Scientist: The target is a DUF4258 domain-containing protein from Corynebacterium: MAEQGIGPDNSVNYIAKGNPSRPPNYVAGITPHAQKRMAERGVSREQVIDAVAAPDRYLWSSENNTWNVARGNLRIAINNNAWVVTVIKLR

The starting design is an antibody Fv, with heavy (HC) and light (LC) chains numbered sequentially: VH: QVQLVQSGAEVKKPGSSVKVSCKASGGTFGLYAISWVRQAPGQGLEWMGGIVPFYEIINYAQKFQGRVTITADESTSTAYMELSSLRSEDTAVYYCARDIQDNIDLDGEVNYRLGIWGQGTTVTVSS VL: QSALTQPASVSASPGQSITISCTGTSSDIGGYNSVSWYQQHPGKAPKLLIFDVSNRPSGVSHRFSGSKSGNTASLTISGLQAEDEADYYCSSNAGKNRLVFGTGTKVTVL

Backbone model:
Amino acid sequence: MAEQGIGPDNSVNYIAKGNPSRPPNYVAGITPHAQKRMAERGVSREQVIDAVAAPDRYLWSSENNTWNVARGNLRIAINNNAWVVTVIKLR
Amino acid sequence: QVQLVQSGAEVKKPGSSVKVSCKASGGTFGLYAISWVRQAPGQGLEWMGGIVPFYEIINYAQKFQGRVTITADESTSTAYMELSSLRSEDTAVYYCARDIQDNIDLDGEVNYRLGIWGQGTTVTVSS
Amino acid sequence: QSALTQPASVSASPGQSITISCTGTSSDIGGYNSVSWYQQHPGKAPKLLIFDVSNRPSGVSHRFSGSKSGNTASLTISGLQAEDEADYYCSSNAGKNRLVFGTGTKVTVL
Repeated sequence: MAEQGIGPDNSVNYIAKGNPSRPPNYVAGITPHAQKRMAERGVSREQVIDAVAAPDRYLWSSENNTWNVARGNLRIAINNNAWVVTVIKLR
Repeated sequence: QVQLVQSGAEVKKPGSSVKVSCKASGGTFGLYAISWVRQAPGQGLEWMGGIVPFYEIINYAQKFQGRVTITADESTSTAYMELSSLRSEDTAVYYCARDIQDNIDLDGEVNYRLGIWGQGTTVTVSS
Repeated sequence: QSALTQPASVSASPGQSITISCTGTSSDIGGYNSVSWYQQHPGKAPKLLIFDVSNRPSGVSHRFSGSKSGNTASLTISGLQAEDEADYYCSSNAGKNRLVFGTGTKVTVL
């Protein structure tokens, strides 16, 4: 079962039982896929690092074992080992 | 186990609007596409549009662009479809459906695989 | 985008195999590996049988199989049973971010 938490913007966040209550706040690595998406979408490493450090909100995906982090128009999937696995730029 | 429960049947007059709700339970909301599909009596399935709430991705079928509005409320795990300017040919069963896989990867494209379906909401538009 | 073309009806006796075709264009079936198949019994919501051409969701009988060649996808139902009598719809992601359904096929078990 997922547990809910409150992110920095008071949004509802889902927290899996026995999982950390929030995503990593640093980036240990970025997968080749995510790097490719960042290049295609004009997203810098600094933008990703800043978004992970100070997210507007986040949700845990039990099916993918990733945190989904939102900051401004960025959506970032990051696992509990602090590896970014995908990056999407909205708009 | 993910379940989708839709709001009850509606009888509407031409020219009015209808808003159907779809409450999800038993799974992560917001990361999966929720689609709306309708079926007129004796007819086939017709995709109207879909939403991926966390990613703020909303796509509409061209036929319904301008008349349909799809929204979601993550705090209540509920998606909504509103169809305006109703006509008699809008009489149908309206389904919501959730994808079996999340769509957070890839090129920002959504590939719809409607694995979990609500029970349907009958909307009757009588002249 | 036009609906994908399916035969209106197919019938066979119990134990036989049937194949339902779903024909589109290079802009949908031919260009994508996103074909799905749905089963719908009267008065019920559709049920996903096959996705991404040939994948079965958990809990779907191995009697259902899917394939694709060119602009035509196929659903094969082997060992036909009475409960297989239903309407069947294909679908494809037609270009970016849209879904289109086929015209539907009524399967009758004789």

How does it sit?

Colleague: All structures and binding effects here are computed, not measured. I'll mark binder residues HC or LC; unmarked ones are the target's.

In CDR-H1, HC Leu31 rests against Leu59, Ser61 and Asn68. In CDR-H2, HC Phe54 covers strand residues including Arg57, Leu59 and Ala70, HC Tyr55 hydrogen-bonds to Asn68, and HC Glu56 forms a salt bridge with Arg75. In CDR-H3, HC Asp102 hydrogen-bonds to Asn64 in a loop, and HC Asp107 reaches helical Arg37 and Arg41.

Scientist: If we introduced HC L31F, Y32M, F54Y and D102E, should we expect improvement?

Colleague: No, expect a decline. HC Phe31 keeps leucine's partners, and HC Met32 stays off the target. HC Tyr54 adds hydrogen bonds to Asn68 but loses Val69 and Ala70, so its hydroxyl may suit that nonpolar patch poorly. HC Glu102 trades Asn64 for Ser61 and Ser62, near negatively charged Glu63. No single cause is isolated.

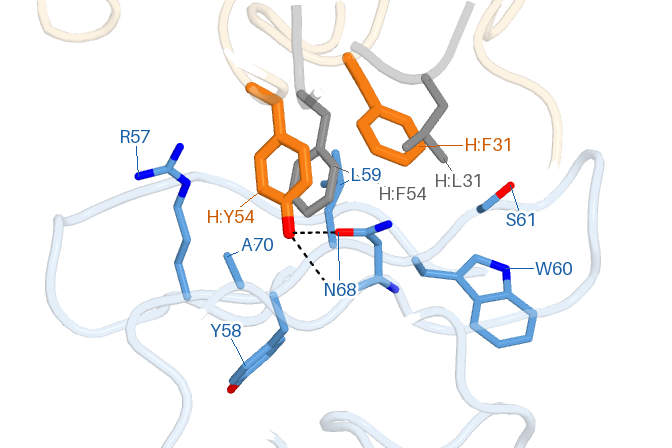
HC F54Y and L31F near Arg57, Leu59 and Asn68, with old side chains gray, new ones orange and target residues blue. Here and below, any dashes link polar atoms that lie close in one sampled model; a bond that most other predictions lack is treated as absent in the text.

Scientist: Are HC F54L, Y55L, I104E and D105L likely to make the starting design stickier?

Colleague: No, likely far less sticky, with no reliable placement on the target. Both CDR-H2 rings disappear, including the one lying against Arg75 and Ile88. Leucines may cover this surface less well, though the CDR-H3 mutations could also contribute.

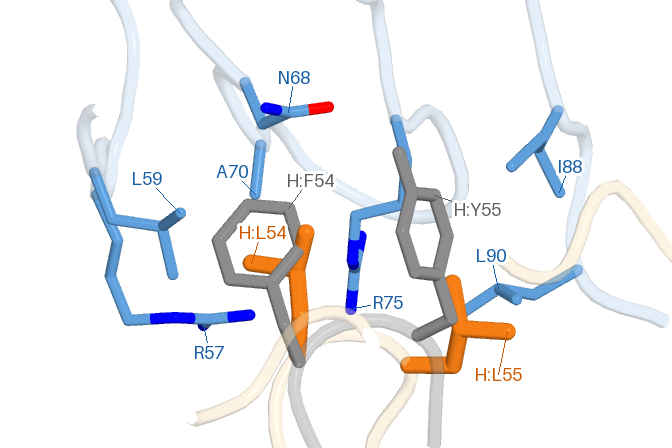
HC F54L and Y55L near Leu59, Asn68, Arg75 and Ile88.

Scientist: Do HC Y32K, Y55F, D102E and I104P compromise binding relative to the starting design?

Colleague: No, they're a predicted improvement, and this becomes the running best. HC Phe55 gives up the hydrogen bond to Asn68 but lies against it, Arg75 and Ile88. HC Glu102 hydrogen-bonds to Ser61 and, through its own backbone, to Glu63. HC Lys32 brings positive charge near Glu63, perhaps offsetting repulsion, while proline may stiffen CDR-H3. HC Glu56 also gains a salt bridge with Arg57. The credit belongs to the set.

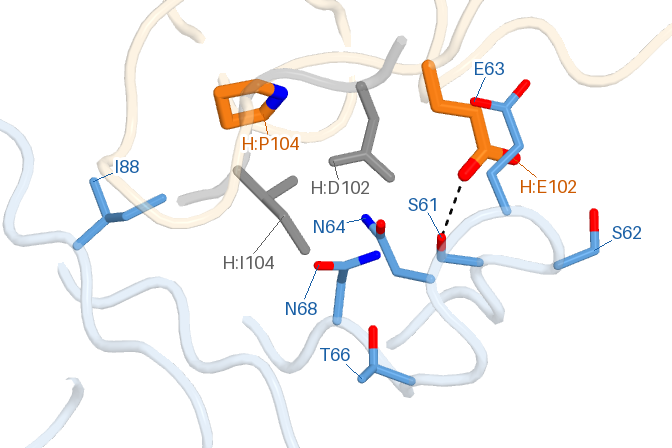
HC D102E and I104P near Ser61, Glu63, Asn64 and Ile88.

Scientist: Do HC K32H, F55Y, E56W and E102R favour binding or disfavour it?

Colleague: They strongly disfavour it in the prediction, and the pose becomes uncertain. Tryptophan cannot replace HC Glu56's salt bridges to Arg57 and Arg75, which is one plausible cost. Arginine also reverses the charge of the side chain that bonded to Ser61.

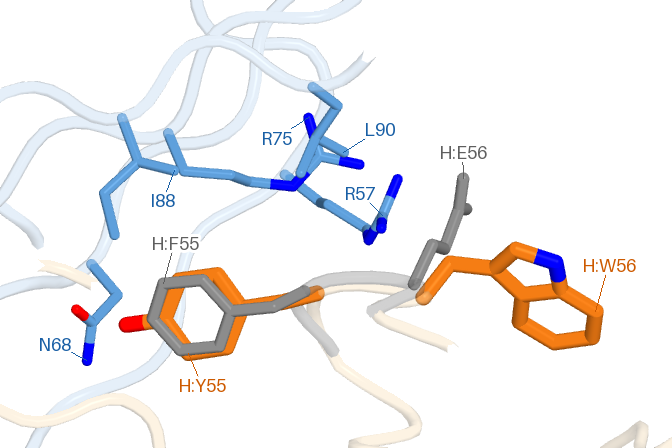
HC F55Y and E56W, laid onto the earlier design's pose, near Arg57, Arg75 and Ile88.

Scientist: Do HC L31F, I57H, L106S and D107N do anything to binding at all?

Colleague: Yes, they're predicted to weaken it greatly, and no dependable pose emerges. Previously, HC Leu106 leaned against Thr86 and HC Asp107 paired with Arg37. Serine offers less nonpolar surface and asparagine no charge, so the hold on that side may suffer.

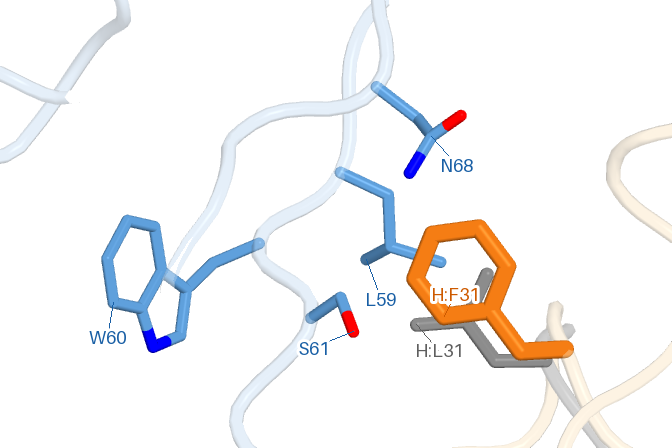
HC L31F near Leu59, Ser61 and Asn68.

Scientist: Tighter or looser binding after HC G30E, L31R, E56S and G108D?

Colleague: Much looser, as modelled, with no trustworthy arrangement to inspect. The mutations put charges beside nonpolar Leu59 and Ile88, and remove HC Glu56's salt bridges. Replacing glycines may also restrict the shapes these loops can take.

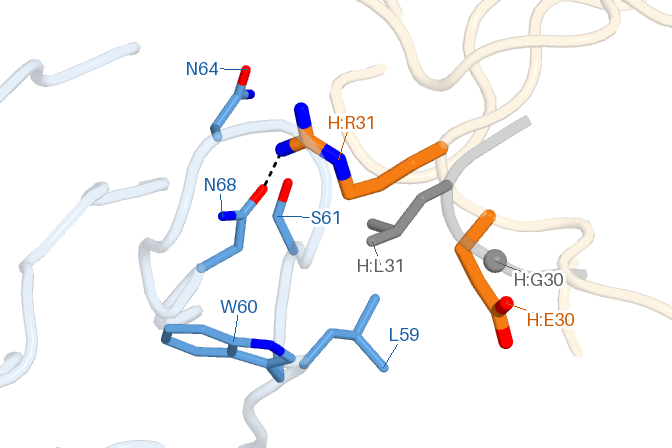
HC L31R and G30E near Leu59, Trp60 and Ser61.

Scientist: If we introduced HC L31V, K32R, F55W and E102L, should we expect improvement?

Colleague: No, expect a steep decline, with the binder's position unresolved. Valine has less reach toward Leu59, tryptophan needs more room by Arg75, and leucine cannot make HC Glu102's side-chain hydrogen bond to Ser61. Any of these might matter.

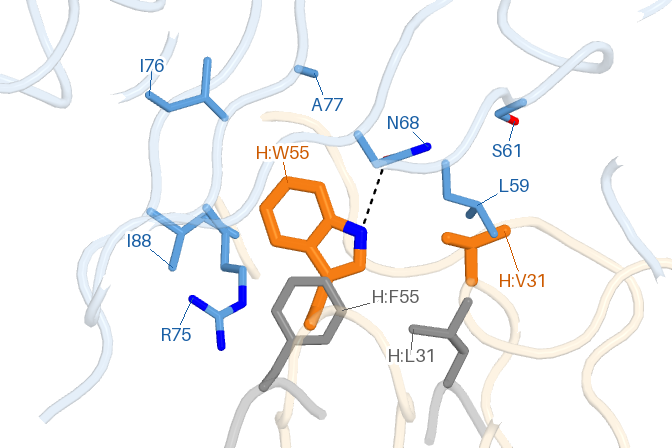
HC F55W and L31V near Leu59, Asn68, Arg75 and Ile88.

Scientist: Is HC N103F likely to make the binder stickier?

Colleague: Yes, likely stickier, and it joins the running best. The asparagine in CDR-H3 had no lasting contact, whereas phenylalanine settles against Ile88, plausibly burying nonpolar surface. HC Phe55 and HC Pro104 gain backbone hydrogen bonds to Arg75 and Asn64, respectively. The gain comes despite HC Leu106 releasing Thr86 and HC Asp107 losing Arg37.

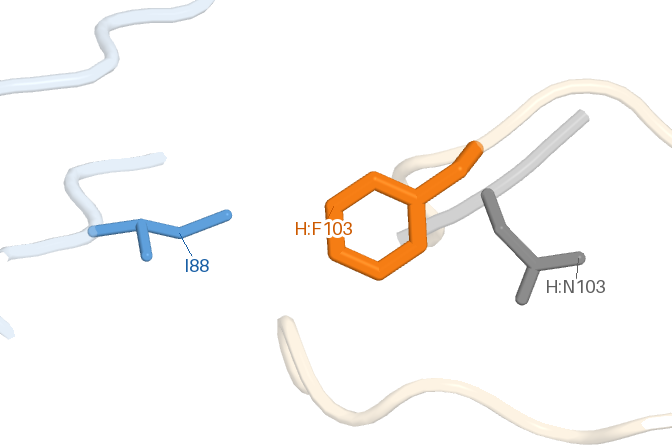
HC N103F beside Ile88, with the old binder laid onto the new pose.

Scientist: Does HC P104H compromise binding relative to the running best?

Colleague: Yes, it's predicted to compromise it. The proline touched Ile88 and made a backbone hydrogen bond to Asn64. Histidine only rests against Asn64, and HC Leu106 loses its backbone bond to His33. The bulkier side chain may shift the loop.

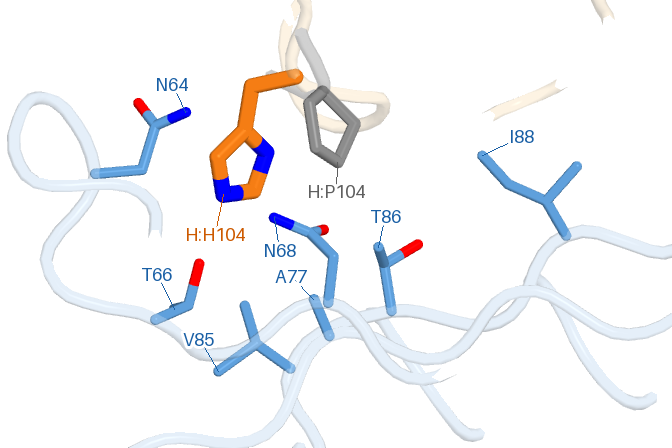
HC P104H near Asn64, Thr86 and Ile88.

Scientist: Do HC F55W, Q101K, E102S and P104E favour binding or disfavour it?

Colleague: They heavily disfavour predicted binding. HC Trp55 reaches further, to Ile76, Ala77 and Thr86, but HC Ser102 loses Ser61, and HC Glu104 loses proline's Ile88 contact and Asn64 hydrogen bond. HC Phe54 also lets go of Tyr58. One residue touching more of the target need not improve the whole fit.

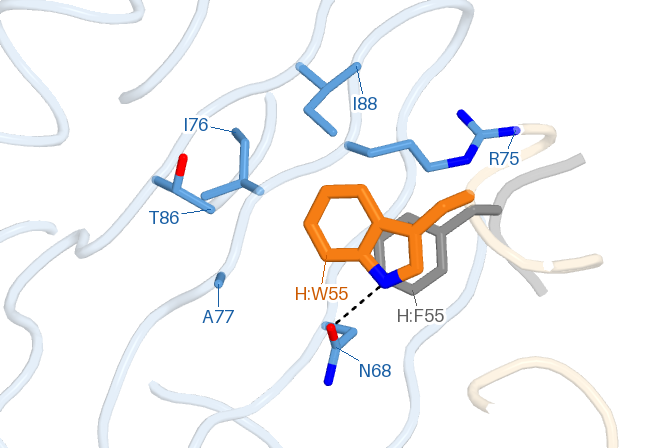
HC F55W near Asn68, Arg75, Ala77 and Ile88.

Scientist: Does HC E109D do anything to binding at all?

Colleague: Not really, it's predicted to be neutral, so the glutamate stays. The shorter aspartate only grazes Arg41, losing the salt bridge, while HC Leu106 regains a backbone bond to Thr86. Either these offset each other or the bridge contributes little.

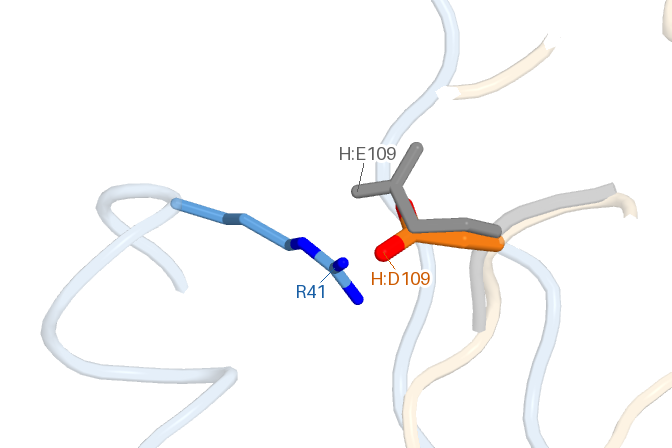
HC E109D beside Arg41.

Scientist: Tighter or looser binding after HC G26H, G27E, T28I and F54L?

Colleague: Far looser, by prediction, and the complex has no convincing pose. The mutated CDR-H1 positions had no stable contacts, whereas HC Phe54 spanned Arg57, Tyr58, Leu59, Asn68 and Ala70. Losing that ring is my main suspect, although replacing glycines could distort CDR-H1.

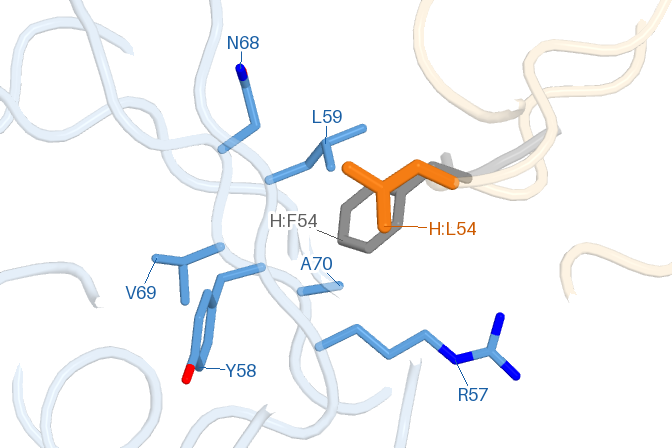
HC F54L near Arg57, Tyr58, Leu59 and Ala70.

Scientist: If we introduced HC G26L, T28L, F55L and I57S, should we expect improvement?

Colleague: No, expect a large decline. HC Leu55 keeps Arg75 but loses Asn68 and Ile88, and HC Ser57 only brushes Leu90, where isoleucine sat snugly. The new CDR-H1 leucines find no steady partner. Uncompensated loss of nonpolar contact may explain it.

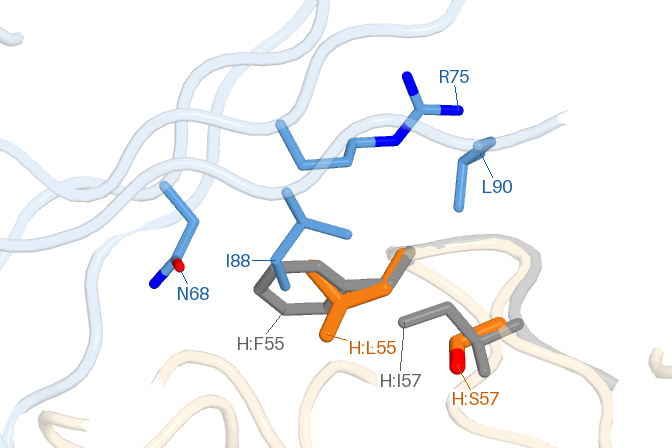
HC F55L and I57S near Arg75, Ile88 and Leu90.

Scientist: Is HC I100P likely to make the binder stickier?

Colleague: No, likely unchanged, and it isn't kept. Isoleucine and proline alike only skim Glu63, so this CDR-H3 position has little direct contact to gain or lose.

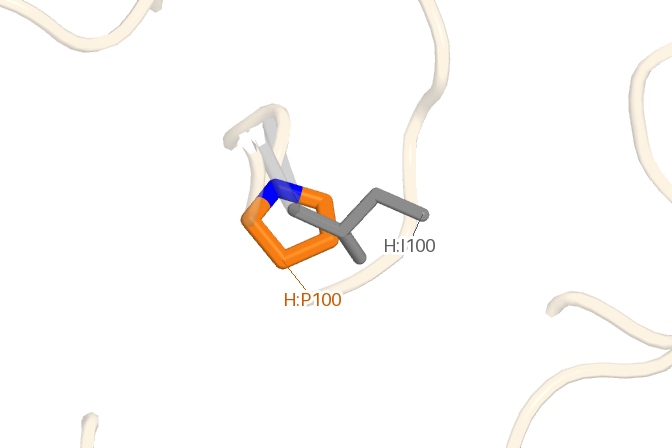
HC I100P, with no target residue close enough to draw.

Scientist: Do HC F55R, I100V, P104K and L106G compromise binding relative to the running best?

Colleague: Yes, severely, according to the prediction. HC Arg55 hydrogen-bonds to Asn68 but leaves Arg75, perhaps repelled by its like charge. HC Lys104 loses the Asn64 bond, HC Gly106 largely releases His33, and HC Phe103 comes off Ile88.

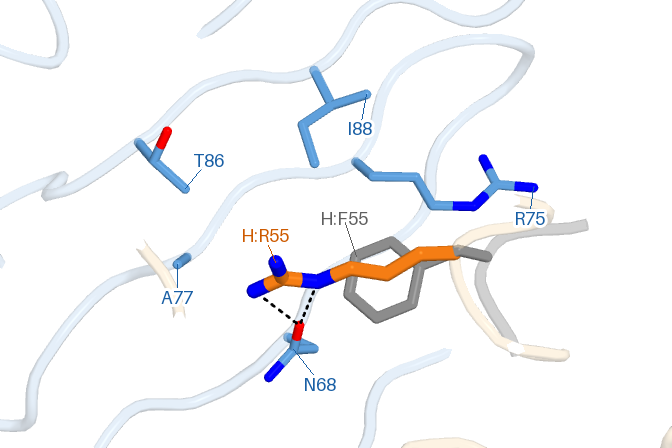
HC F55R near Asn68, Arg75 and Ile88.

Scientist: Do HC T28N, K32Y and E102D, with LC N55K, favour binding or disfavour it?

Colleague: They're predicted to disfavour it strongly. HC Lys32 had a salt bridge with Glu63 in the running best. Tyrosine removes it while HC Asp102 remains near Glu63, possibly leaving repulsion unbalanced. HC Glu109 also loses its bridge to Arg41. New hydrogen bonds, from HC Asn28 to the Trp60 backbone and HC Asp102 to Asn64, apparently don't compensate. LC Lys55 stays clear of the target.

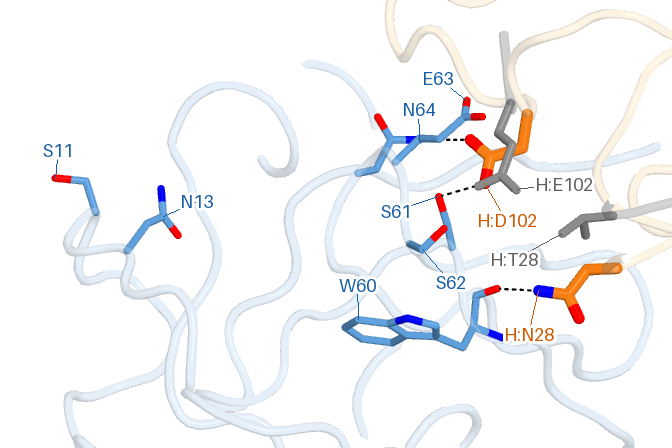
HC E102D and T28N near Trp60, Ser61, Glu63 and Asn64.

Scientist: Do HC G27Y, F54W, F55S and P104G do anything to binding at all?

Colleague: Not really, they're computed to be neutral together, so the running best stands. HC Ser55 keeps only its backbone bond to Arg75, and HC Gly104 loses Ile88. However, HC Trp54 retains phenylalanine's partners and adds Val69, while CDR-H3 makes new contacts with Asn64, Val85 and His33. These gains may balance the losses.

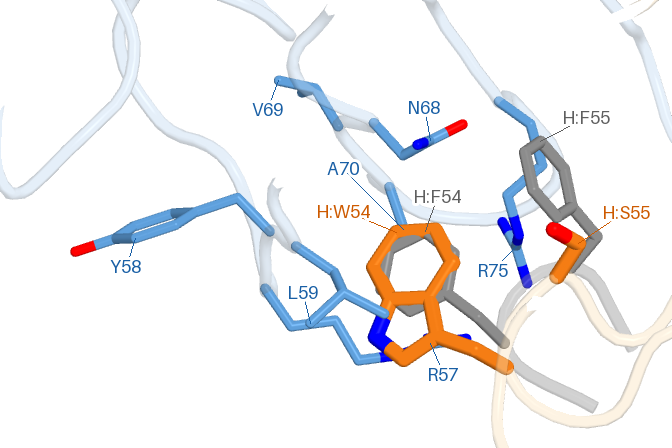
HC F54W and F55S near Arg57, Leu59, Val69 and Arg75.

Scientist: Tighter or looser binding after HC A33V, I100P and Q101K, with LC G95D?

Colleague: Tighter, as predicted, and all are kept. The contacts don't clearly explain why. HC Val33 and LC Asp95 have no steady partners, while HC Pro100 and HC Lys101 only graze Glu63. HC Leu106 and HC Asp107 gain backbone bonds to Thr86 and His33, respectively, but HC Lys32 loses its salt bridge. Since I100P alone was neutral, the other mutations or the combination may be reshaping CDR-H3.

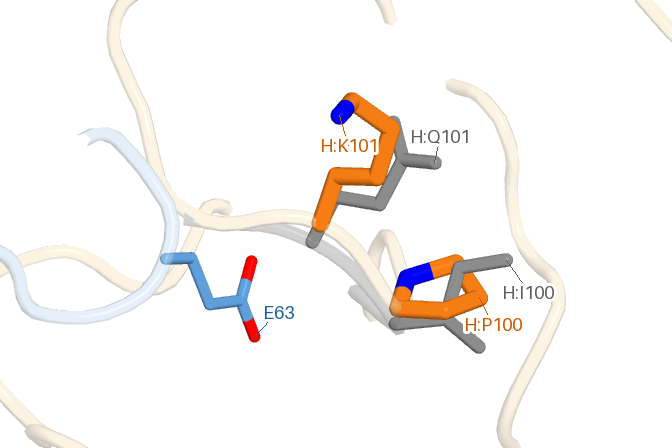
HC I100P and Q101K near Glu63.

Scientist: Which design is best overall?

Colleague: That last one, which has a confidently modelled interface and far better predicted binding than the start. It carries HC Y32K, A33V, Y55F, I100P, Q101K, D102E, N103F and I104P, plus LC G95D: VH: QVQLVQSGAEVKKPGSSVKVSCKASGGTFGLKVISWVRQAPGQGLEWMGGIVPFFEIINYAQKFQGRVTITADESTSTAYMELSSLRSEDTAVYYCARDPKEFPDLDGEVNYRLGIWGQGTTVTVSS VL: QSALTQPASVSASPGQSITISCTGTSSDIGGYNSVSWYQQHPGKAPKLLIFDVSNRPSGVSHRFSGSKSGNTASLTISGLQAEDEADYYCSSNADKNRLVFGTGTKVTVL

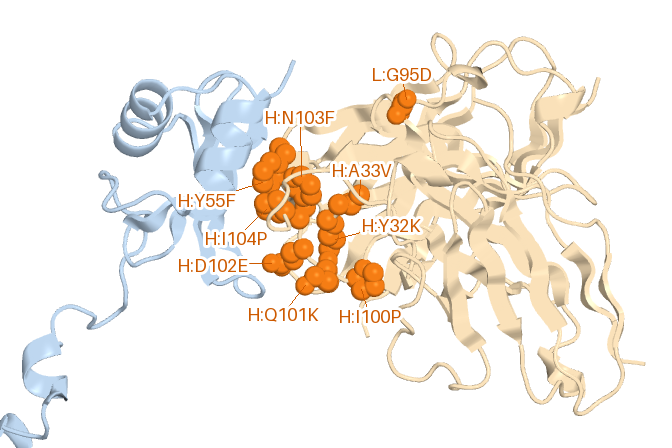
The final complex, with the target pale blue, the binder pale orange and side chains that differ from the start as orange spheres.

Scientist: What does this target want from a binder?

Colleague: The predictions favour a heavy chain that covers its strands with nonpolar side chains. That means HC Leu31 by Leu59, phenylalanine or possibly tryptophan at HC 54, HC Phe55 by Arg75, and HC Ile57 by Leu90. The clearest single gain is HC Phe103 against Ile88.

Around that core, they favour HC Glu56 between Arg57 and Arg75, HC Glu102 bonding to Ser61, and a lysine near Glu63. In CDR-H3, HC Pro104 does better than histidine, and HC Leu106 and HC Asp107 supply backbone bonds to His33, Thr86 and Arg41. The salt bridge from HC Glu109 looks dispensable.

They argue against leucine at HC 54, leucine, arginine or tryptophan at HC 55, removing the negative charge at HC 56 or HC 102, and charged residues at HC 104. Those warnings come from combined mutations, so each is tentative, and the neutral design with HC Ser55 suggests that even a lost ring can be offset elsewhere.